Engineer: The target is the universal stress protein from Halobacteria.

Target sequence: MYDSVLVATDGSSGTTETLAHATSIARDNDATLHGLYVVDRRLYVAADKANQDEVRQSLEEEGDVALDDIVVGGEEAGVEVVTTMAEGIPHKTITDYAEEEDIDVIVMGTHGRTGRDRVANLGSVTERVVQSAPVPVLVVHIE

Starting minibinder sequence: SLMERMEKEAFEYFLAVLAQFEEMKKNAKGLDAKDEVTDGFIEFVKGFFKGAKEAGYTKKFLNKVLLRYQDFIRQ

Analyst: Every structure and binding outcome discussed here is a computational prediction, not a measurement.

Engineer: The starting design is our first template. What does leucine in place of its Tyr69 do?

Analyst: The variant is expected to be a much weaker binder. From helix 3, Tyr69 hydrogen-bonds to the backbone of target Arg42 and rests against target Leu43 and Ala46. The leucine variant cannot be placed reliably, which suggests the tyrosine is an anchor.

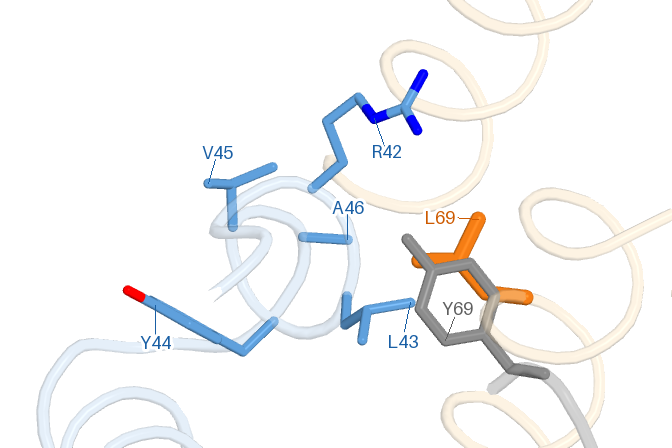
Leucine (orange) in place of binder Tyr69 (gray), with target residues including Arg42, Leu43 and Ala46 in blue. Here and below, any dashes link polar atoms that lie close in one sampled model; the description keeps to bonds found in a majority of the models.

Engineer: And lysine in place of Arg74, on the same helix?

Analyst: That is predicted to be neutral, so the template stays. Both side chains touch target Leu43, and both hold a positive charge near target Arg113.

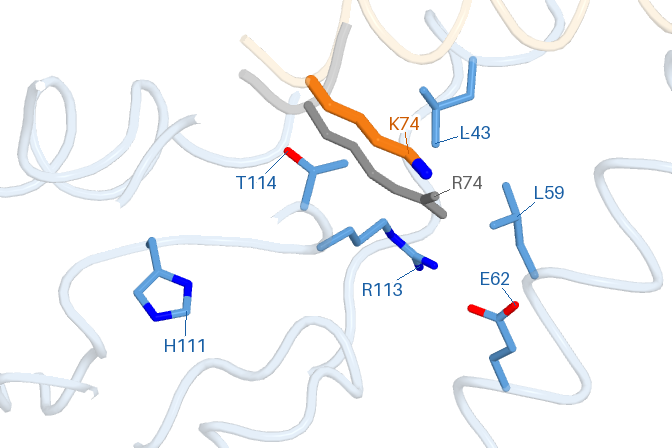
Lysine in place of Arg74, with target Leu43 and Arg113.

Engineer: On helix 2, what about aspartate in place of Lys46?

Analyst: It is predicted to be deleterious. Lysine lies against target Val45 and Ala46, probably using its long hydrocarbon stem, while the short aspartate only grazes Ala46.

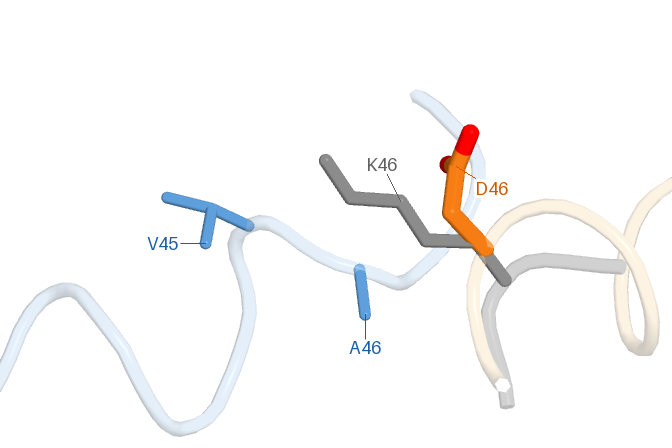
Aspartate in place of Lys46, with target Val45 and Ala46.

Engineer: How does tyrosine in place of Arg74 fare?

Analyst: A weaker binder is expected. Tyrosine keeps the contact with target Leu43, removes the like-charge pairing, hydrogen-bonds to target Arg113 and reaches target Thr114. These apparent gains leave the result unexplained.

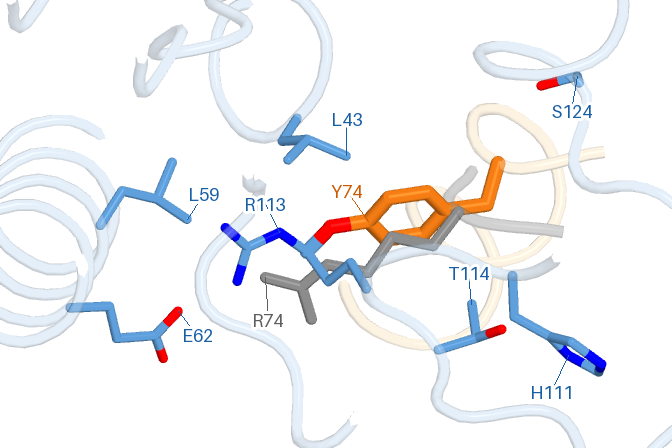
Tyrosine in place of Arg74, with target Leu43, Arg113 and Thr114.

Engineer: And arginine in place of Gln70, on helix 3?

Analyst: The substitution is predicted to be deleterious. Arginine still touches target Leu43 but loses glutamine's hydrogen bond to that residue's backbone, a plausible cause. Binder Phe49 also shifts from target Ala46 to Asn51.

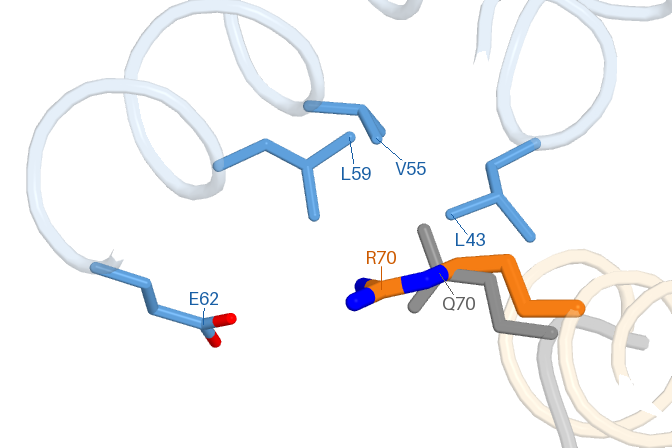
Arginine in place of Gln70, with target Leu43 and Val55.

Engineer: What comes of arginine in place of Lys53, on helix 2?

Analyst: The predicted effect is neutral, and lysine stays. Arginine turns a glancing contact with target Asp48 into a salt bridge, but such pairs often gain little over interacting with water.

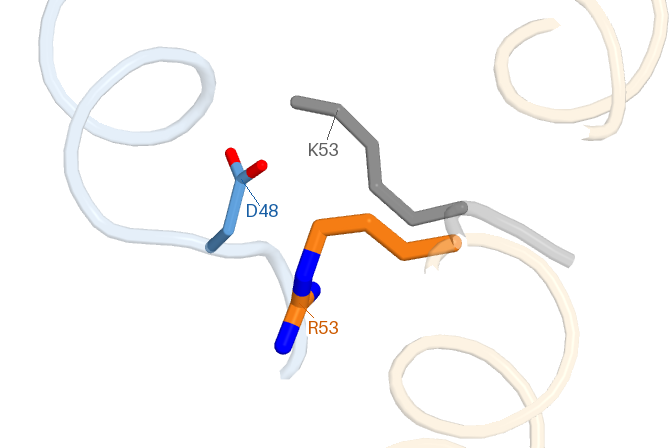
Arginine in place of Lys53, with target Asp48.

Engineer: What about asparagine in place of Leu31, also on helix 2?

Analyst: This is expected to be a stronger binder, and it becomes the template. Asparagine keeps leucine's contact with target Arg128 and adds a hydrogen bond to target Gln131. An amide probably suits this polar patch better than a hydrocarbon does.

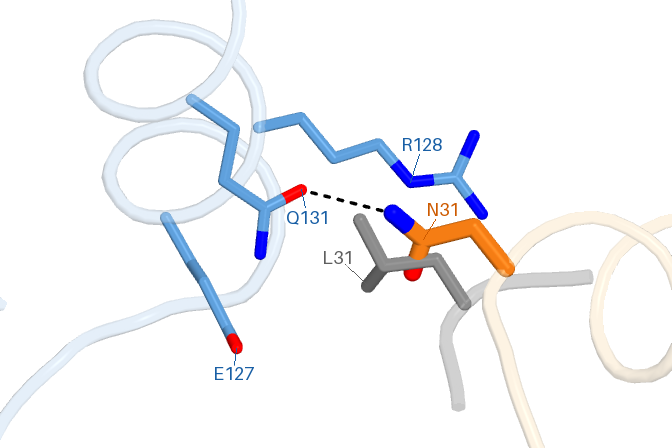
Asparagine in place of Leu31, with target Arg128 and Gln131.

Engineer: How does the trial of phenylalanine in place of Ile42 go?

Analyst: It is predicted to be strongly deleterious. Binder Ile42, on helix 2, sits against target Arg42. With phenylalanine no dependable binding arrangement emerges, perhaps because the ring fits poorly there.

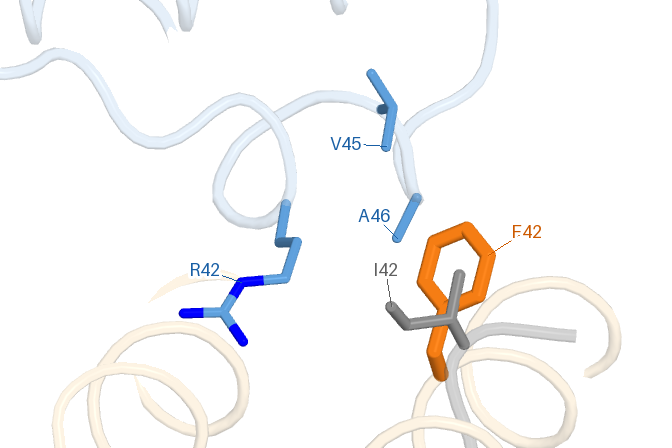
Phenylalanine in place of Ile42, with target Arg42, Val45 and Ala46.

Engineer: And valine in place of Lys53?

Analyst: That is predicted to be beneficial and is carried forward. In the Asn31 template, Lys53 forms a salt bridge with target Asp48, whereas valine simply rests against it. Elsewhere, binder Asn31 trades its bond to target Gln131 for one to the backbone of target Arg128, and meets target His91. That shift may outweigh the costs: binder Lys59 loses its salt bridge to target Glu54, binder Phe49 leaves target Ala46, and binder Lys25 nears the like-charged Arg128.

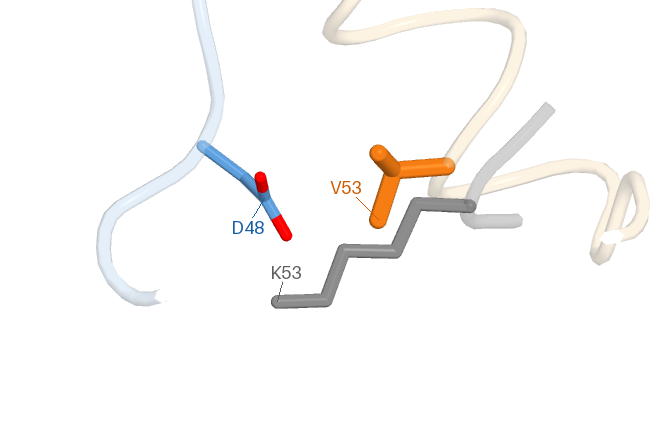
Valine in place of Lys53, with target Asp48.

Engineer: What does phenylalanine in place of Tyr57 do, in a binder loop?

Analyst: Predicted binding is about the same, so the template keeps tyrosine. Neither ring makes lasting contact with the target.

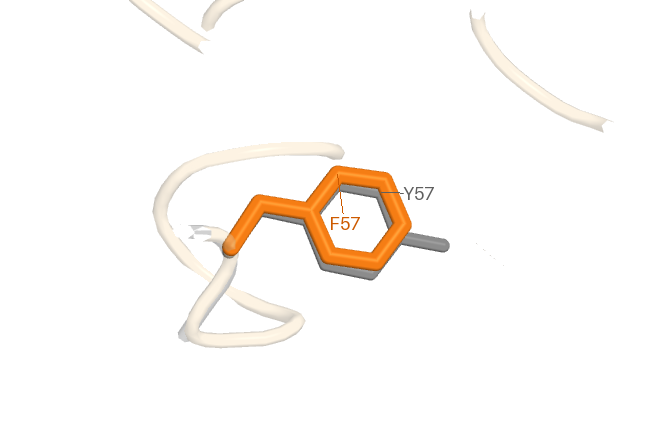
Phenylalanine in place of Tyr57, with no target residue close enough to draw.

Engineer: And threonine in place of Ile42?

Analyst: The variant is expected to be a weaker binder. Smaller and more polar, threonine loses the packing against target Arg42 and only brushes target Val45 and Ala46. Binder Asn31 also swings back from target His91 and the Arg128 backbone to Gln131.

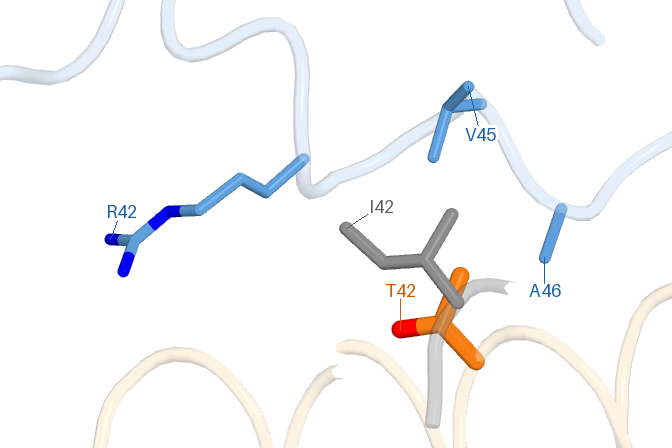
Threonine in place of Ile42, with target Arg42, Val45 and Ala46.

Engineer: What about phenylalanine in place of Ile42 now that the template has Val53?

Analyst: Again it is predicted to be strongly deleterious. This time the ring settles on target Val45 and Ala46 and leaves target Arg42, suggesting that those contacts cannot replace isoleucine's fit.

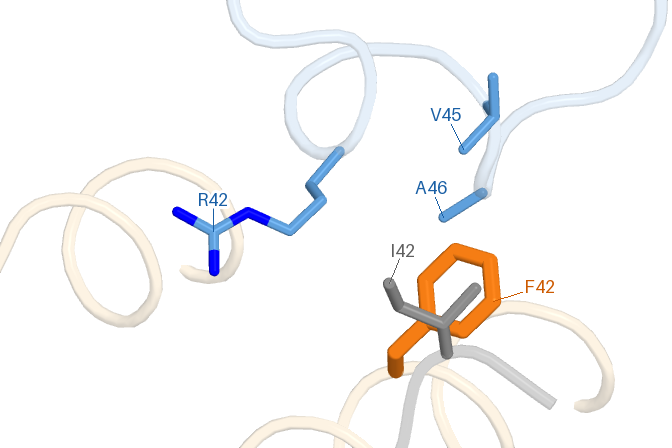
Phenylalanine in place of Ile42, shown with target Arg42, Val45 and Ala46.

Engineer: On helix 3, how does arginine in place of Leu66 fare?

Analyst: A far weaker binder is expected. Leucine nestles against target Asn51, while arginine hardly meets the target, skimming its Val55. A long, charged side chain seems ill suited to this packing role.

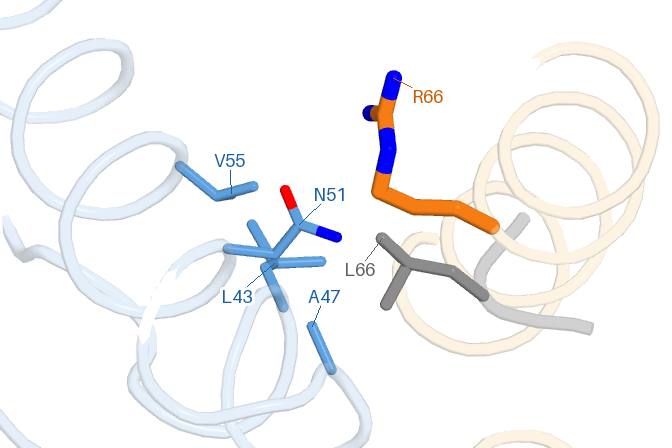
Arginine in place of Leu66, with target Asn51 and Val55.

Engineer: And arginine in place of Phe49, on helix 2?

Analyst: This substitution is predicted to be highly deleterious. The ring covers Ala47 and Asp48 in a target loop. Arginine instead hydrogen-bonds to the backbone of target Ala46, apparently a poor exchange for that broad contact.

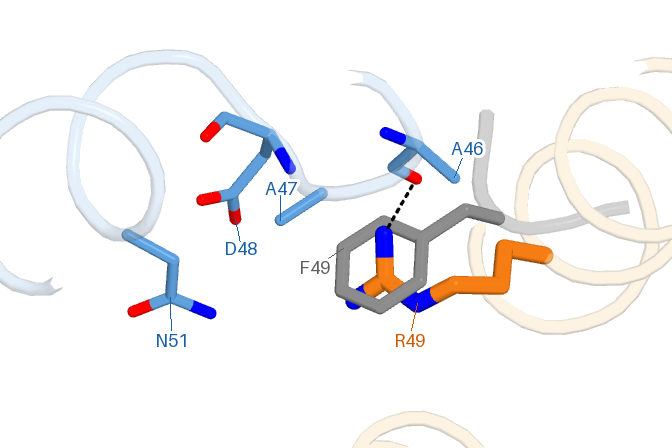
Arginine in place of Phe49, with target Ala46, Ala47 and Asp48.

Engineer: What happens with phenylalanine in place of Gln70?

Analyst: It is expected to give a weaker binder. The ring touches target Leu43 and Val55 but cannot hydrogen-bond to the Leu43 backbone. Arginine loses the same bond, which strengthens the inference that it matters.

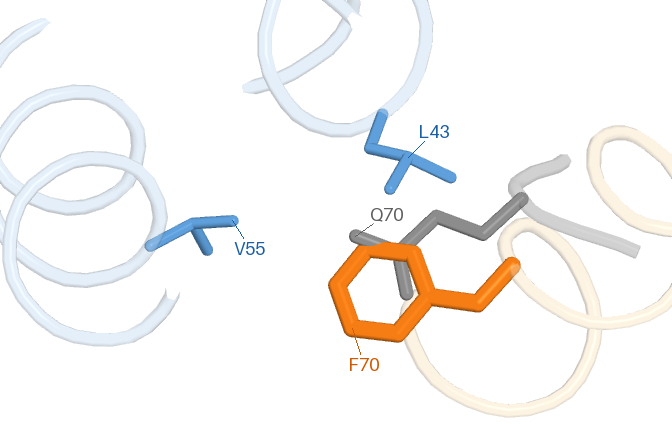
Phenylalanine in place of Gln70, with target Leu43 and Val55.

Engineer: And tyrosine in place of Ile42?

Analyst: The predicted effect is severely deleterious. No trustworthy placement emerges to compare with isoleucine's contact on target Arg42. Both aromatic residues fare worse than threonine, so excess bulk may cost more here than a small polar group.

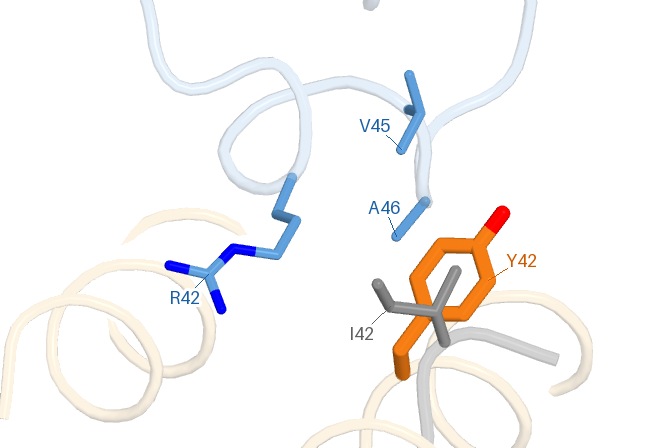
Tyrosine in place of Ile42, with target Arg42, Val45 and Ala46.

Engineer: What about serine in place of the binder's Val45, on helix 2?

Analyst: A stronger binder is expected, and serine joins the template. It has only a faint contact with target Ala46, where valine sits closely. However, binder Phe49 moves from target Asp48 onto Ala46, and binder Asn63 gains a hydrogen bond to target Asn51. The smaller residue may let its neighbours settle better.

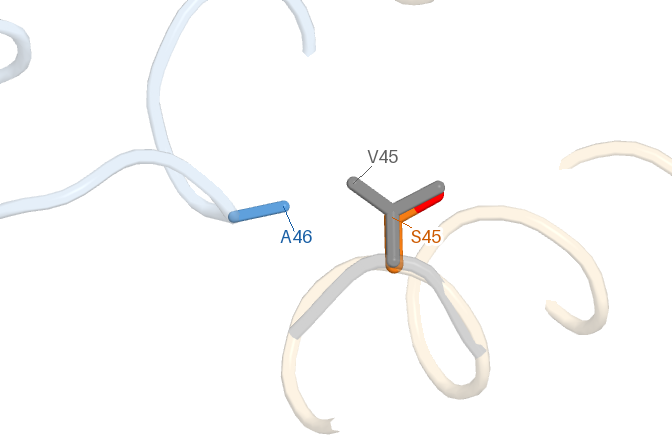
Serine in place of binder Val45, with target Ala46.

Engineer: How does alanine in place of Val53 compare?

Analyst: It is predicted to be deleterious. In this template either residue only grazes target Asp48, so local contacts explain little. Farther off, binder Asn31 gives up target His91 and the Arg128 backbone for Gln131, which may contribute.

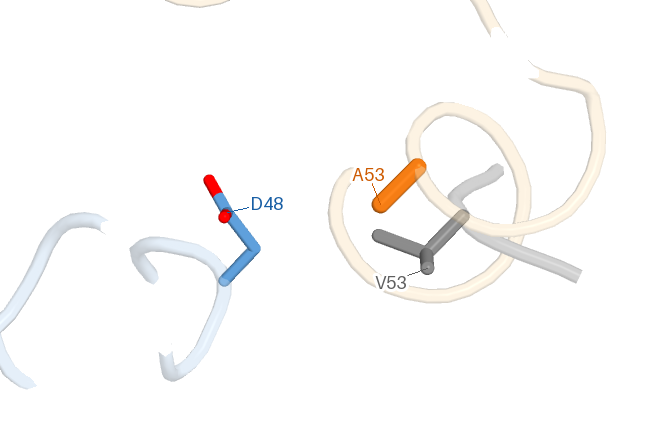
Alanine in place of Val53, with target Asp48.

Engineer: And valine in place of Gln75, at the binder's C-terminus?

Analyst: That is expected to be a weaker binder. The backbone of Gln75 hydrogen-bonds to target Arg128; valine loses this bond and scarcely reaches target Ser124. Its branched side chain may change how the terminus lies.

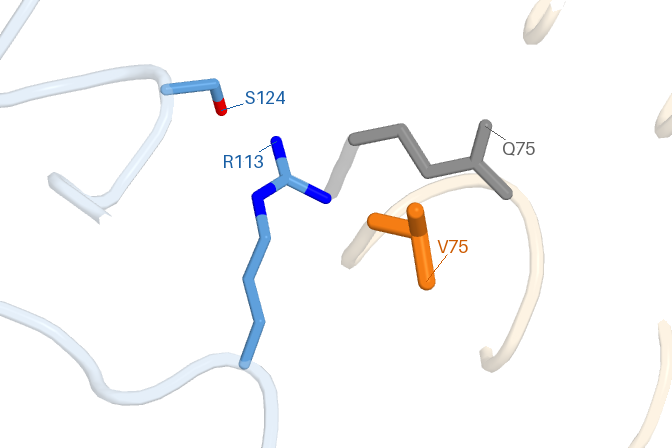
Valine in place of Gln75, with target Arg113 and Ser124.

Engineer: Which design comes out best overall?

Analyst: The one with asparagine in place of Leu31, serine in place of Val45 and valine in place of Lys53. It is expected to be a much stronger binder than the start, and its interface is modelled with confidence.

Final sequence: SLMERMEKEAFEYFLAVLAQFEEMKKNAKGNDAKDEVTDGFIEFSKGFFKGAVEAGYTKKFLNKVLLRYQDFIRQ

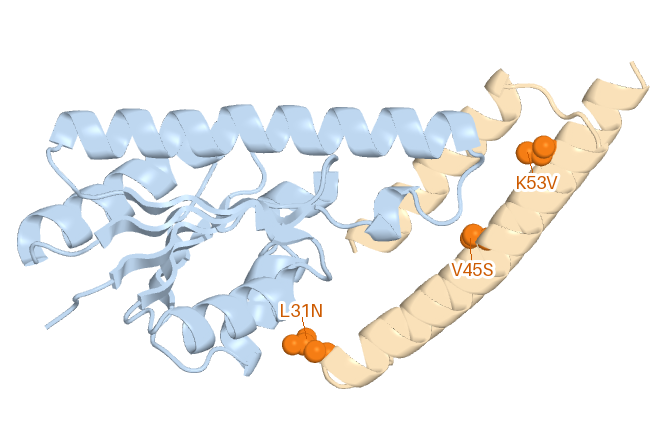
The final complex, with the target pale blue, the binder pale orange and the substituted side chains as orange spheres.

Engineer: So what does this target want from a binder?

Analyst: The predictions favor close packing along the target's stretch from Arg42 to Asn51. On the binder, that means a branched aliphatic Ile42, a long Lys46, an aromatic Phe49 and a nonpolar Leu66, with Tyr69 and Gln70 hydrogen-bonding to the target backbone. Binder Ile73 also packs there, though no trial tests it.

Around target His91 and Arg128, they favor polar partners: binder Asn31 and the terminal Gln75. The binder's untested Asp35 forms salt bridges with target Arg42, Lys92 and Arg128. Beside the target's Ala46 and Asp48, they prefer a small serine at binder position 45 and valine at 53.

They disfavor rings or threonine at binder position 42, aspartate at 46, arginine at 49 or 66, leucine at 69, and losing the hydrogen bond at 70. Extra contacts alone do not ensure stronger predicted binding, as arginine at 53 and tyrosine at 74 show.